Target: F-box associated domain-containing protein from Caenorhabditis remanei.

Target sequence: MDSYWFTLESLLACTCTTILLWESDLENKDLDEVLKKFKTGGFPNLELLKIQSRNIKNNRTKILGMNLRELNEMVIQTDDGLKKATIRHRYGRIEMSVNSSE

Starting antibody Fv, numbered sequentially along each chain: VH: EVQLVESGGGLVQPGGSLRLSCAASGFTLSWSLVNWVRQAPGKGLEWVGQILIDGEDITTHYAESVKGRFTISRDDSKNSLYLQMNSLKTEDTAVYYCARPALDDKKPVYWGQGTTVTVSS VL: DIVMTQTPLSLSVTPGQPASISCKSSQSLDPAHGWGDLNWVLQKPGQSPQRLIYNISNRDSGVPDRFSGSGSGTDFTLKISRVEAEDVGVYYCMQHDELPTFGQGTKLEIK

Modelled complex:
Amino acid sequence: MDSYWFTLESLLACTCTTILLWESDLENKDLDEVLKKFKTGGFPNLELLKIQSRNIKNNRTKILGMNLRELNEMVIQTDDGLKKATIRHRYGRIEMSVNSSE
Amino acid sequence: EVQLVESGGGLVQPGGSLRLSCAASGFTLSWSLVNWVRQAPGKGLEWVGQILIDGEDITTHYAESVKGRFTISRDDSKNSLYLQMNSLKTEDTAVYYCARPALDDKKPVYWGQGTTVTVSS
Amino acid sequence: DIVMTQTPLSLSVTPGQPASISCKSSQSLDPAHGWGDLNWVLQKPGQSPQRLIYNISNRDSGVPDRFSGSGSGTDFTLKISRVEAEDVGVYYCMQHDELPTFGQGTKLEIK
Repeated sequence: MDSYWFTLESLLACTCTTILLWESDLENKDLDEVLKKFKTGGFPNLELLKIQSRNIKNNRTKILGMNLRELNEMVIQTDDGLKKATIRHRYGRIEMSVNSSE
Repeated sequence: EVQLVESGGGLVQPGGSLRLSCAASGFTLSWSLVNWVRQAPGKGLEWVGQILIDGEDITTHYAESVKGRFTISRDDSKNSLYLQMNSLKTEDTAVYYCARPALDDKKPVYWGQGTTVTVSS
Repeated sequence: DIVMTQTPLSLSVTPGQPASISCKSSQSLDPAHGWGDLNWVLQKPGQSPQRLIYNISNRDSGVPDRFSGSGSGTDFTLKISRVEAEDVGVYYCMQHDELPTFGQGTKLEIK
């Protein structure tokens, strides 16, 4: 199921399996909040997240304590250890693919 | 106005080297993606390589046909990119373009006028 | 690498008649798998290439509305509803979902 969202609040409330945001205004700090919510299990059905934003770029704002270069190709795991996600970043495009940690 | 101007083309023998320049104006290279594309005489467009500049983070990629022989670099002080071409082959004969796809797809893609490289004995 | 395959490679059209160019990608560009970064580029005789269509169906500024792009998955089409003499040149599809790749080009001529 595909859903398109244009605000951080709407994104954080989504229970969809797929979230696609094209030409959004999200910034590094917003991505940080999304990933923190993922780690706490706040996206129980999420399988794929794609965000395009020119405001997500390699600057001094940390995301999970990392810059975008460090975050690229990182595998992050939910706090309960049940899910993991691979993150890819390229030029304002973020992709997160979620799988079970079996 | 955004402009890209290629220069540095010329005649060179196989095995030789040549450095092309791509001078940018109307934008800074600090948050940019620039491609090098070539076109052999009478042939189609072929992607050669790219440089992605995201603040201080620089990533380059190359087509398999040129990997190990070509290197893309930048000079921040001149707002310019270079394509260093080593171990040139006759197959590298082409017009070379630098092209900037938009950060925002709604904005135009800018192409230079091209610079010609001829690799001939 | 994503391979882009164009058909036909050459097209000769009577002025005022429609033209259609097909482009197939070796991988899906749909949002679930890619970014939909499928462009159409025109190189008129003696000129640098210029983008006509971005993201499958969006015309660049100044491109006449007789040009339209469509498609999904691996199959994409550029249509010209009424070909004019100024439309001659070589048309390329290209993708930049990954490292950019071009189709072989379709040469459009007036017959």

All structures and binding effects here are computed predictions, not experimental findings.

## Mutant 1

Given light-chain W35F/L99D, the mutant was expected to bind less well than its parent, the starting design. W35, in CDR-L1, had packed against target W22, K50, I51, R93 and I94, while L99, in CDR-L3, had no stable contact. The mutant could not be placed reliably on the target. Phenylalanine may have been too small to cover the tryptophan's patch, though the two changes were not separated.

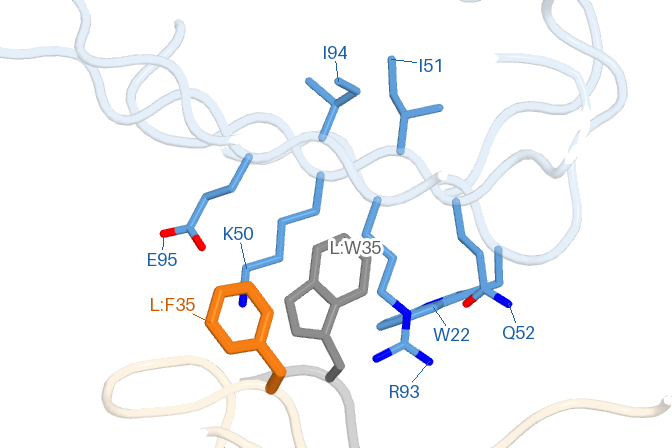
Light-chain W35F laid onto the parent's pose, with the old side chain gray, the new one orange and target residues, including W22, K50 and R93, blue. In every panel, a dashed line is a polar contact in that particular model; the text goes by what most predictions agree on, which may be fewer bonds.

## Mutant 2

For heavy-chain L52Y/P101S, the prediction was weaker binding than the parent's. L52, in CDR-H2, had rested against target Y91, and P101, in CDR-H3, had made no consistent contact. No dependable binding pose emerged. A tyrosine at 52 may have crowded a ring that the smaller leucine accommodated.

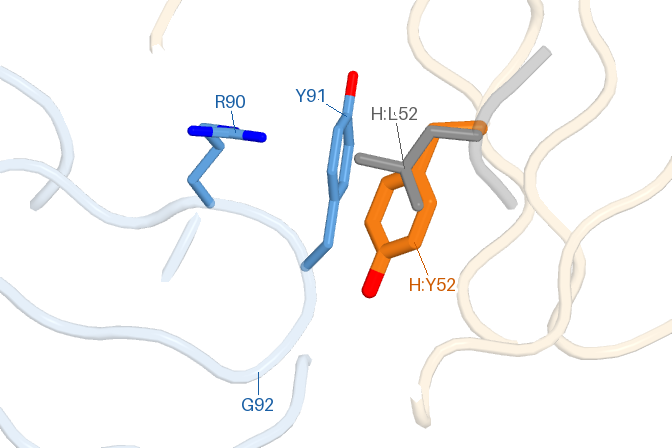
Heavy-chain L52Y beside target R90, Y91 and G92.

## Mutant 3

Heavy-chain W31L/L33F read as a probable loss in predicted affinity. In the parent's CDR-H1, W31 lay against target K57 and N58, while L33 met Y91 through packing and a backbone hydrogen bond. The mutant's placement was uncertain. Less surface at 31 or extra bulk beside Y91 could have been responsible.

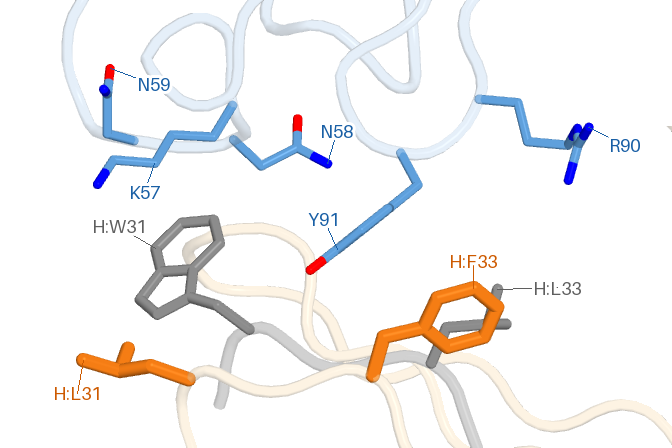
Heavy-chain W31L/L33F with target K57, N58 and Y91.

## Mutant 4

When introduced together, heavy-chain K106R/light-chain H96Q impaired modelled binding. K106, in CDR-H3, had formed a salt bridge with target E23, and H96, in CDR-L3, had only grazed R93. Arginine kept the positive charge, and with no trustworthy pose to inspect, the old contacts did not explain the loss.

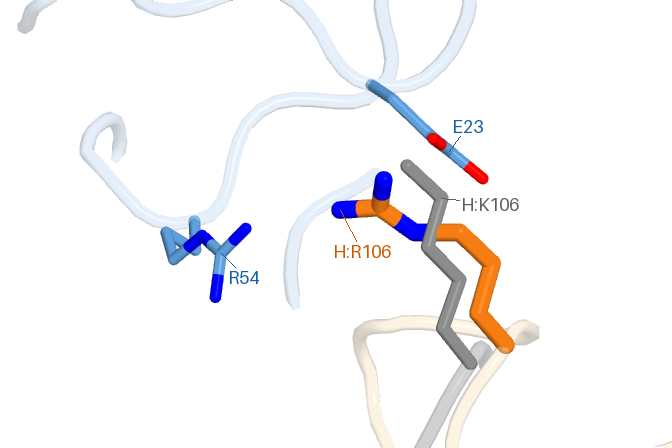
Heavy-chain K106R near target E23 and R54.

## Mutant 5

Heavy-chain W31D/K106P was predicted to be a wash, and the parent was kept. D31 gave up the packing on target K57 and N58 and only brushed Y91, while P106 lost the salt bridge to E23. Heavy-chain D105 also lost its bridge to target R93, but heavy-chain D104 no longer sat near the like charge of E23. That relief may have offset the losses.

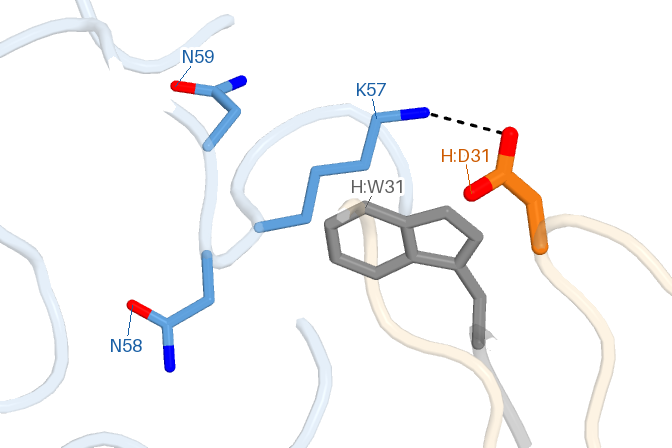
Heavy-chain W31D with target K57, N58 and N59.

## Mutant 6

With heavy-chain W31D/light-chain W35F, binding was expected to fall short of the parent's. Two tryptophans were removed, one from target K57 and N58 and the other from the patch around W22, and no clear pose remained. Since W31D had been tolerated alongside K106P, W35F was the likelier cause.

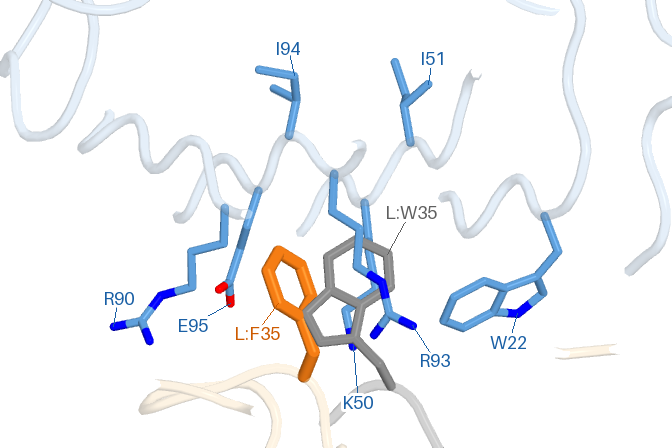
Light-chain W35F among target W22, K50, I51, R93 and I94.

## Mutant 7

The computed call on heavy-chain L52R/K106R was weakened binding. L52 had packed against target Y91 and K106 had paired with E23, but the mutant's own contacts could not be assigned. Arginine at 52 would have brought a long, positive side chain to a hydrophobic contact near target R90, a plausible source of repulsion.

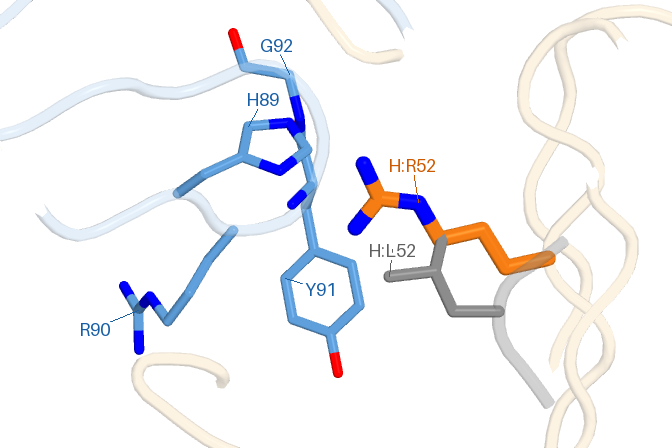
Heavy-chain L52R beside target H89, R90, Y91 and G92.

## Mutant 8

The read on heavy-chain L103I/light-chain G34D was a probable drop in modelled affinity. L103, in CDR-H3, had leaned on target Y91, and G34, in CDR-L1, had made a backbone hydrogen bond with K50. The mutant found no convincing pose. Isoleucine branches closer to the backbone than leucine, and aspartate allows fewer backbone shapes than glycine, so either could have distorted its loop.

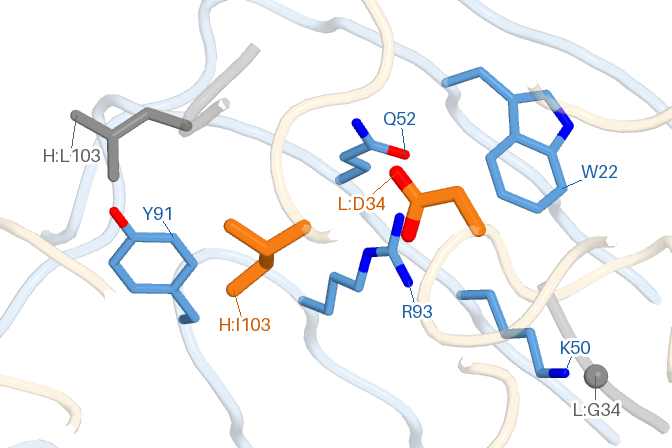
Heavy-chain L103I/light-chain G34D laid onto the parent's pose, with target W22, K50, Q52, Y91 and R93.

## Mutant 9

Heavy-chain P101S/V109Y was predicted to be a large improvement, and this mutant became the parent. Neither CDR-H3 position had held a stable contact. Afterwards S101 just reached target Y91, and Y109 still had no lasting partner.

The main differences lay elsewhere. Heavy-chain D104 packed against target R54 and escaped the like charge of E23, and light-chain H96 and D97 gained backbone hydrogen bonds with target R93, although heavy-chain D105 lost its salt bridge to that arginine. The pair probably acted by reshaping or supporting CDR-H3, and neither change could be credited alone.

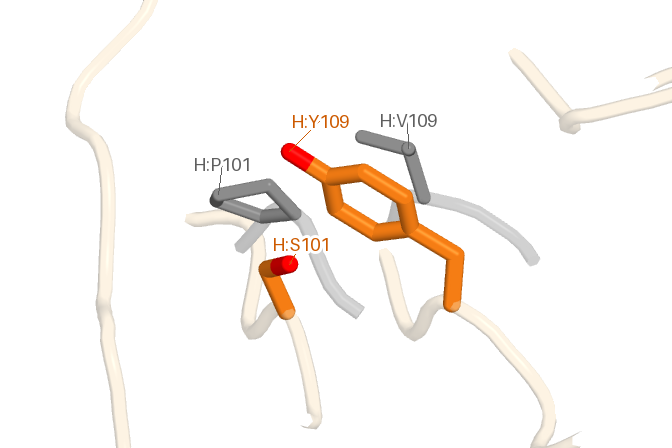
Heavy-chain P101S/V109Y, with no target residue close enough to be drawn.

## Mutant 10

Introducing heavy-chain D57W/light-chain D37W severely impaired predicted binding. D57, in CDR-H2, had lain against target R69, and D37, in CDR-L1, had formed a salt bridge with R93. No reliable complex was obtained. Each change replaced a small acid beside an arginine with a bulky neutral ring, so lost charge pairing and crowding were both plausible causes.

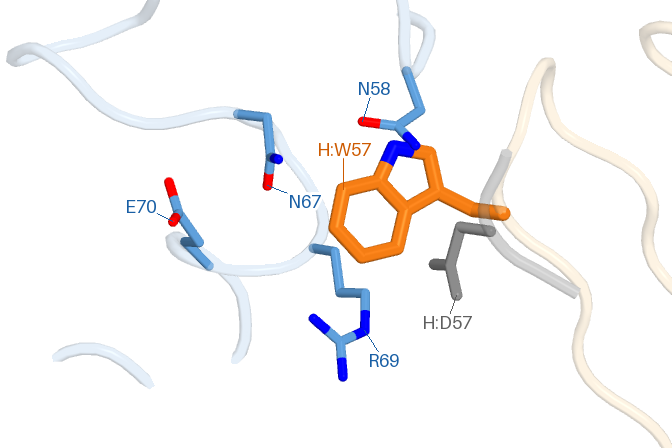
Heavy-chain D57W laid onto the parent's pose, near target N58, N67, R69 and E70.

## Mutant 11

Given heavy-chain D105L, the mutant was expected to surpass the parent in binding, and it was carried forward. The CDR-H3 aspartate, no longer paired with target R93, had only skimmed Q52, whereas leucine packed against it. Heavy-chain W31 and L33 also gained backbone hydrogen bonds with target Y91, and heavy-chain L103 reached K57. Trading an unpaired charge for nonpolar surface apparently helped the heavy-chain loops settle onto the target.

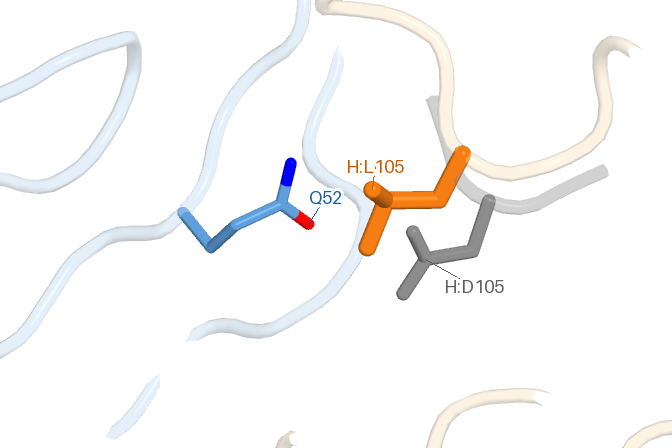
Heavy-chain D105L beside target Q52.

## Mutant 12

For heavy-chain L105R/light-chain W35F, the prediction was much weaker binding than the parent's. L105 had covered target Q52. W35 by now touched W22, K50, I51, Q52, R93 and I94 and made a backbone hydrogen bond with W22. The mutant had no well-defined pose. Both changes altered neighbours of Q52, and either could have disrupted the packing there.

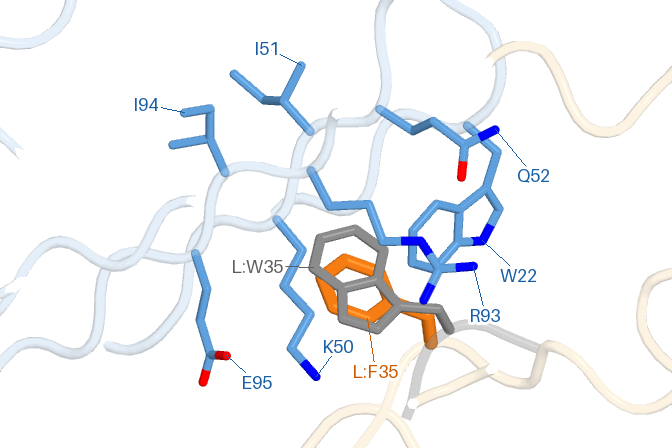
Light-chain W35F with target W22, K50, Q52 and R93.

## Mutant 13

On this parent, heavy-chain W31D/light-chain W35F read as a large loss in computed affinity. W31 had packed against target K57 and shared a backbone hydrogen bond with Y91, while W35 had covered its broad patch of strand residues. As in mutant 6, the Fv could not be positioned with confidence, so the changes adopted since then had not made this pair tolerable.

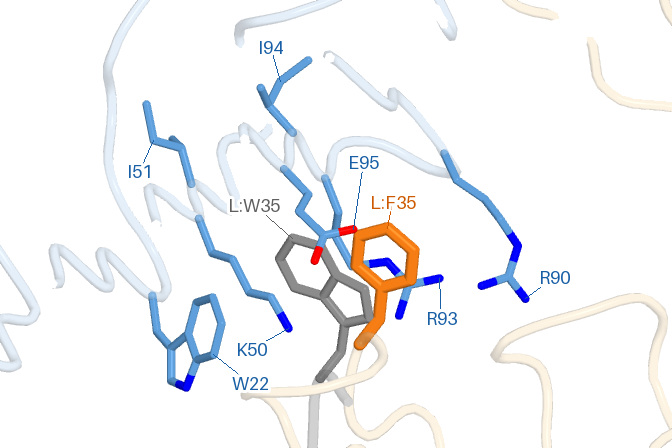
Light-chain W35F near target W22, K50, I51, R93 and I94.

## Mutant 14

When introduced alone, heavy-chain K106P impaired modelled binding. K106 had rested against target Y4 in this parent, and proline held no contact. Heavy-chain L33 and S101 lost backbone hydrogen bonds with target Y91, and heavy-chain L103 came off R54. A new hydrogen bond from heavy-chain H61 to target R90 did not compensate. Proline may have bent this version of CDR-H3 unfavorably, whereas in mutant 5 it came with W31D and a charge repulsion to relieve.

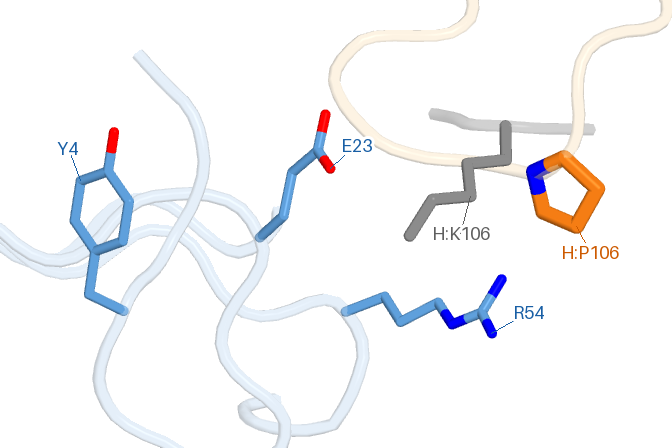
Heavy-chain K106P with target Y4, E23 and R54.

## Mutant 15

Heavy-chain E56D/light-chain G34S was predicted to be a setback. Locally little differed: position 56, in CDR-H2, still grazed target N58, and S34 kept the backbone hydrogen bond with K50. However, light-chain P31 left target L20, light-chain W35 lost its hydrogen bond with W22, and light-chain D37 lost its salt bridge to R93. Light-chain E98 gained a backbone hydrogen bond with target R90. The losses clustered in CDR-L1, suggesting that the loop relied on glycine's flexibility, although G34S was not tested alone.

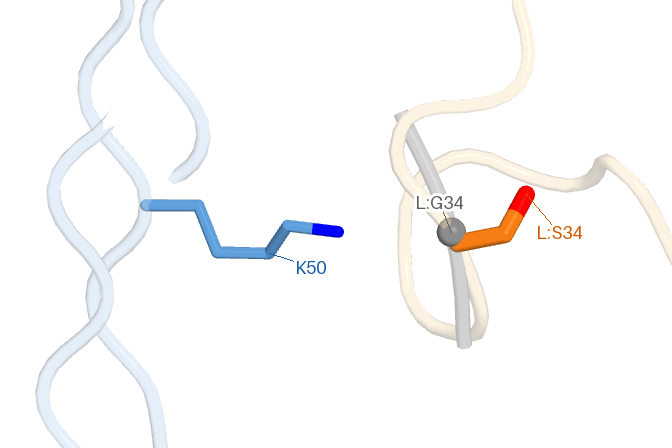
Light-chain G34S beside target K50.

## Mutant 16

With light-chain W35F/H96F, binding was expected to fall far short of the parent's. Both positions had engaged target R93, W35 by packing and H96 through a backbone hydrogen bond. No credible pose was found. The result matched the other mutants carrying W35F, so it said little about phenylalanine at 96.

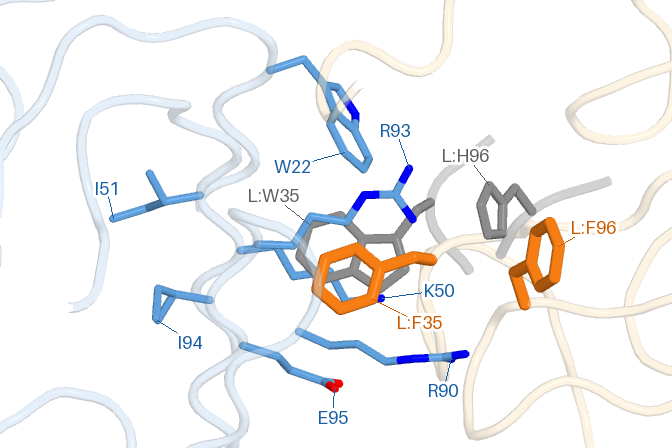
Light-chain W35F/H96F with target W22, K50, R90 and R93.

## Mutant 17

The computed call on heavy-chain K106R/light-chain H96M was improved binding, and both changes were kept. Where lysine had touched target Y4, R106 packed against R54 despite their like charges. Arginines can stack, and heavy-chain D104, paired with R54, may have softened the repulsion. M96 retained the backbone hydrogen bond with target R93, and light-chain N55, in CDR-L2, gained a hydrogen bond to E23. K106R had appeared in two poorer mutants with other partners and an earlier parent, so the gain could be assigned only to this pair in this background.

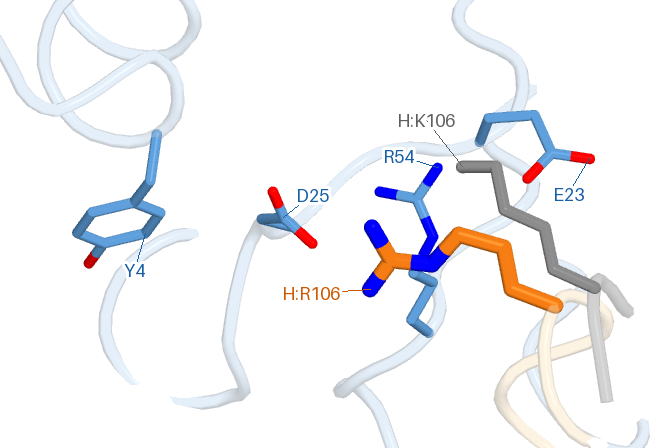
Heavy-chain K106R with target Y4, E23, D25 and R54.

## Final design and interface preferences

Mutant 17 ranked best overall and was predicted to bind far better than the starting design, with a confidently modelled interface. It carried heavy-chain P101S/D105L/K106R/V109Y and light-chain H96M.

Final sequence: VH: EVQLVESGGGLVQPGGSLRLSCAASGFTLSWSLVNWVRQAPGKGLEWVGQILIDGEDITTHYAESVKGRFTISRDDSKNSLYLQMNSLKTEDTAVYYCARSALDLRKPYYWGQGTTVTVSS VL: DIVMTQTPLSLSVTPGQPASISCKSSQSLDPAHGWGDLNWVLQKPGQSPQRLIYNISNRDSGVPDRFSGSGSGTDFTLKISRVEAEDVGVYYCMQMDELPTFGQGTKLEIK

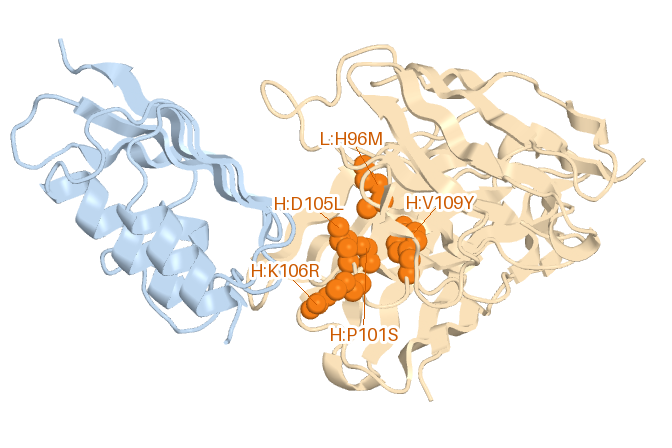
The whole final complex, with the target pale blue, the binder pale orange and side chains that differ from the start as orange spheres.

On the light chain, the predictions favored tryptophan at 35, spread across target W22, K50, I51, Q52 and R93. Around it they favored glycine at 34 beside K50, and aspartate at 37 to pair with R93. Positions 96 and 97 held that same arginine through backbone hydrogen bonds, while light-chain N55 and N58 supplied polar partners for target E23.

On the heavy chain, they favored leucines at 33, 52 and 103 around target Y91, supported by backbone hydrogen bonds, and an acid at 104 facing R54. CDR-H3 did best with S101 and Y109 together, and with R106 accompanied by light-chain M96. Leucine in place of an unpaired aspartate at 105 was the only gain isolated to one change, although its contact with target Q52 was not evident in the final complex.

The predictions disfavored every mutant that shrank light-chain W35, replaced light-chain G34, put larger residues at heavy-chain 33 or 52, or swapped the aspartates facing target R69 and R93 for tryptophans, though all of that evidence came from paired changes. Proline at heavy-chain 106 was unfavorable on its own once the loop carried S101, L105 and Y109.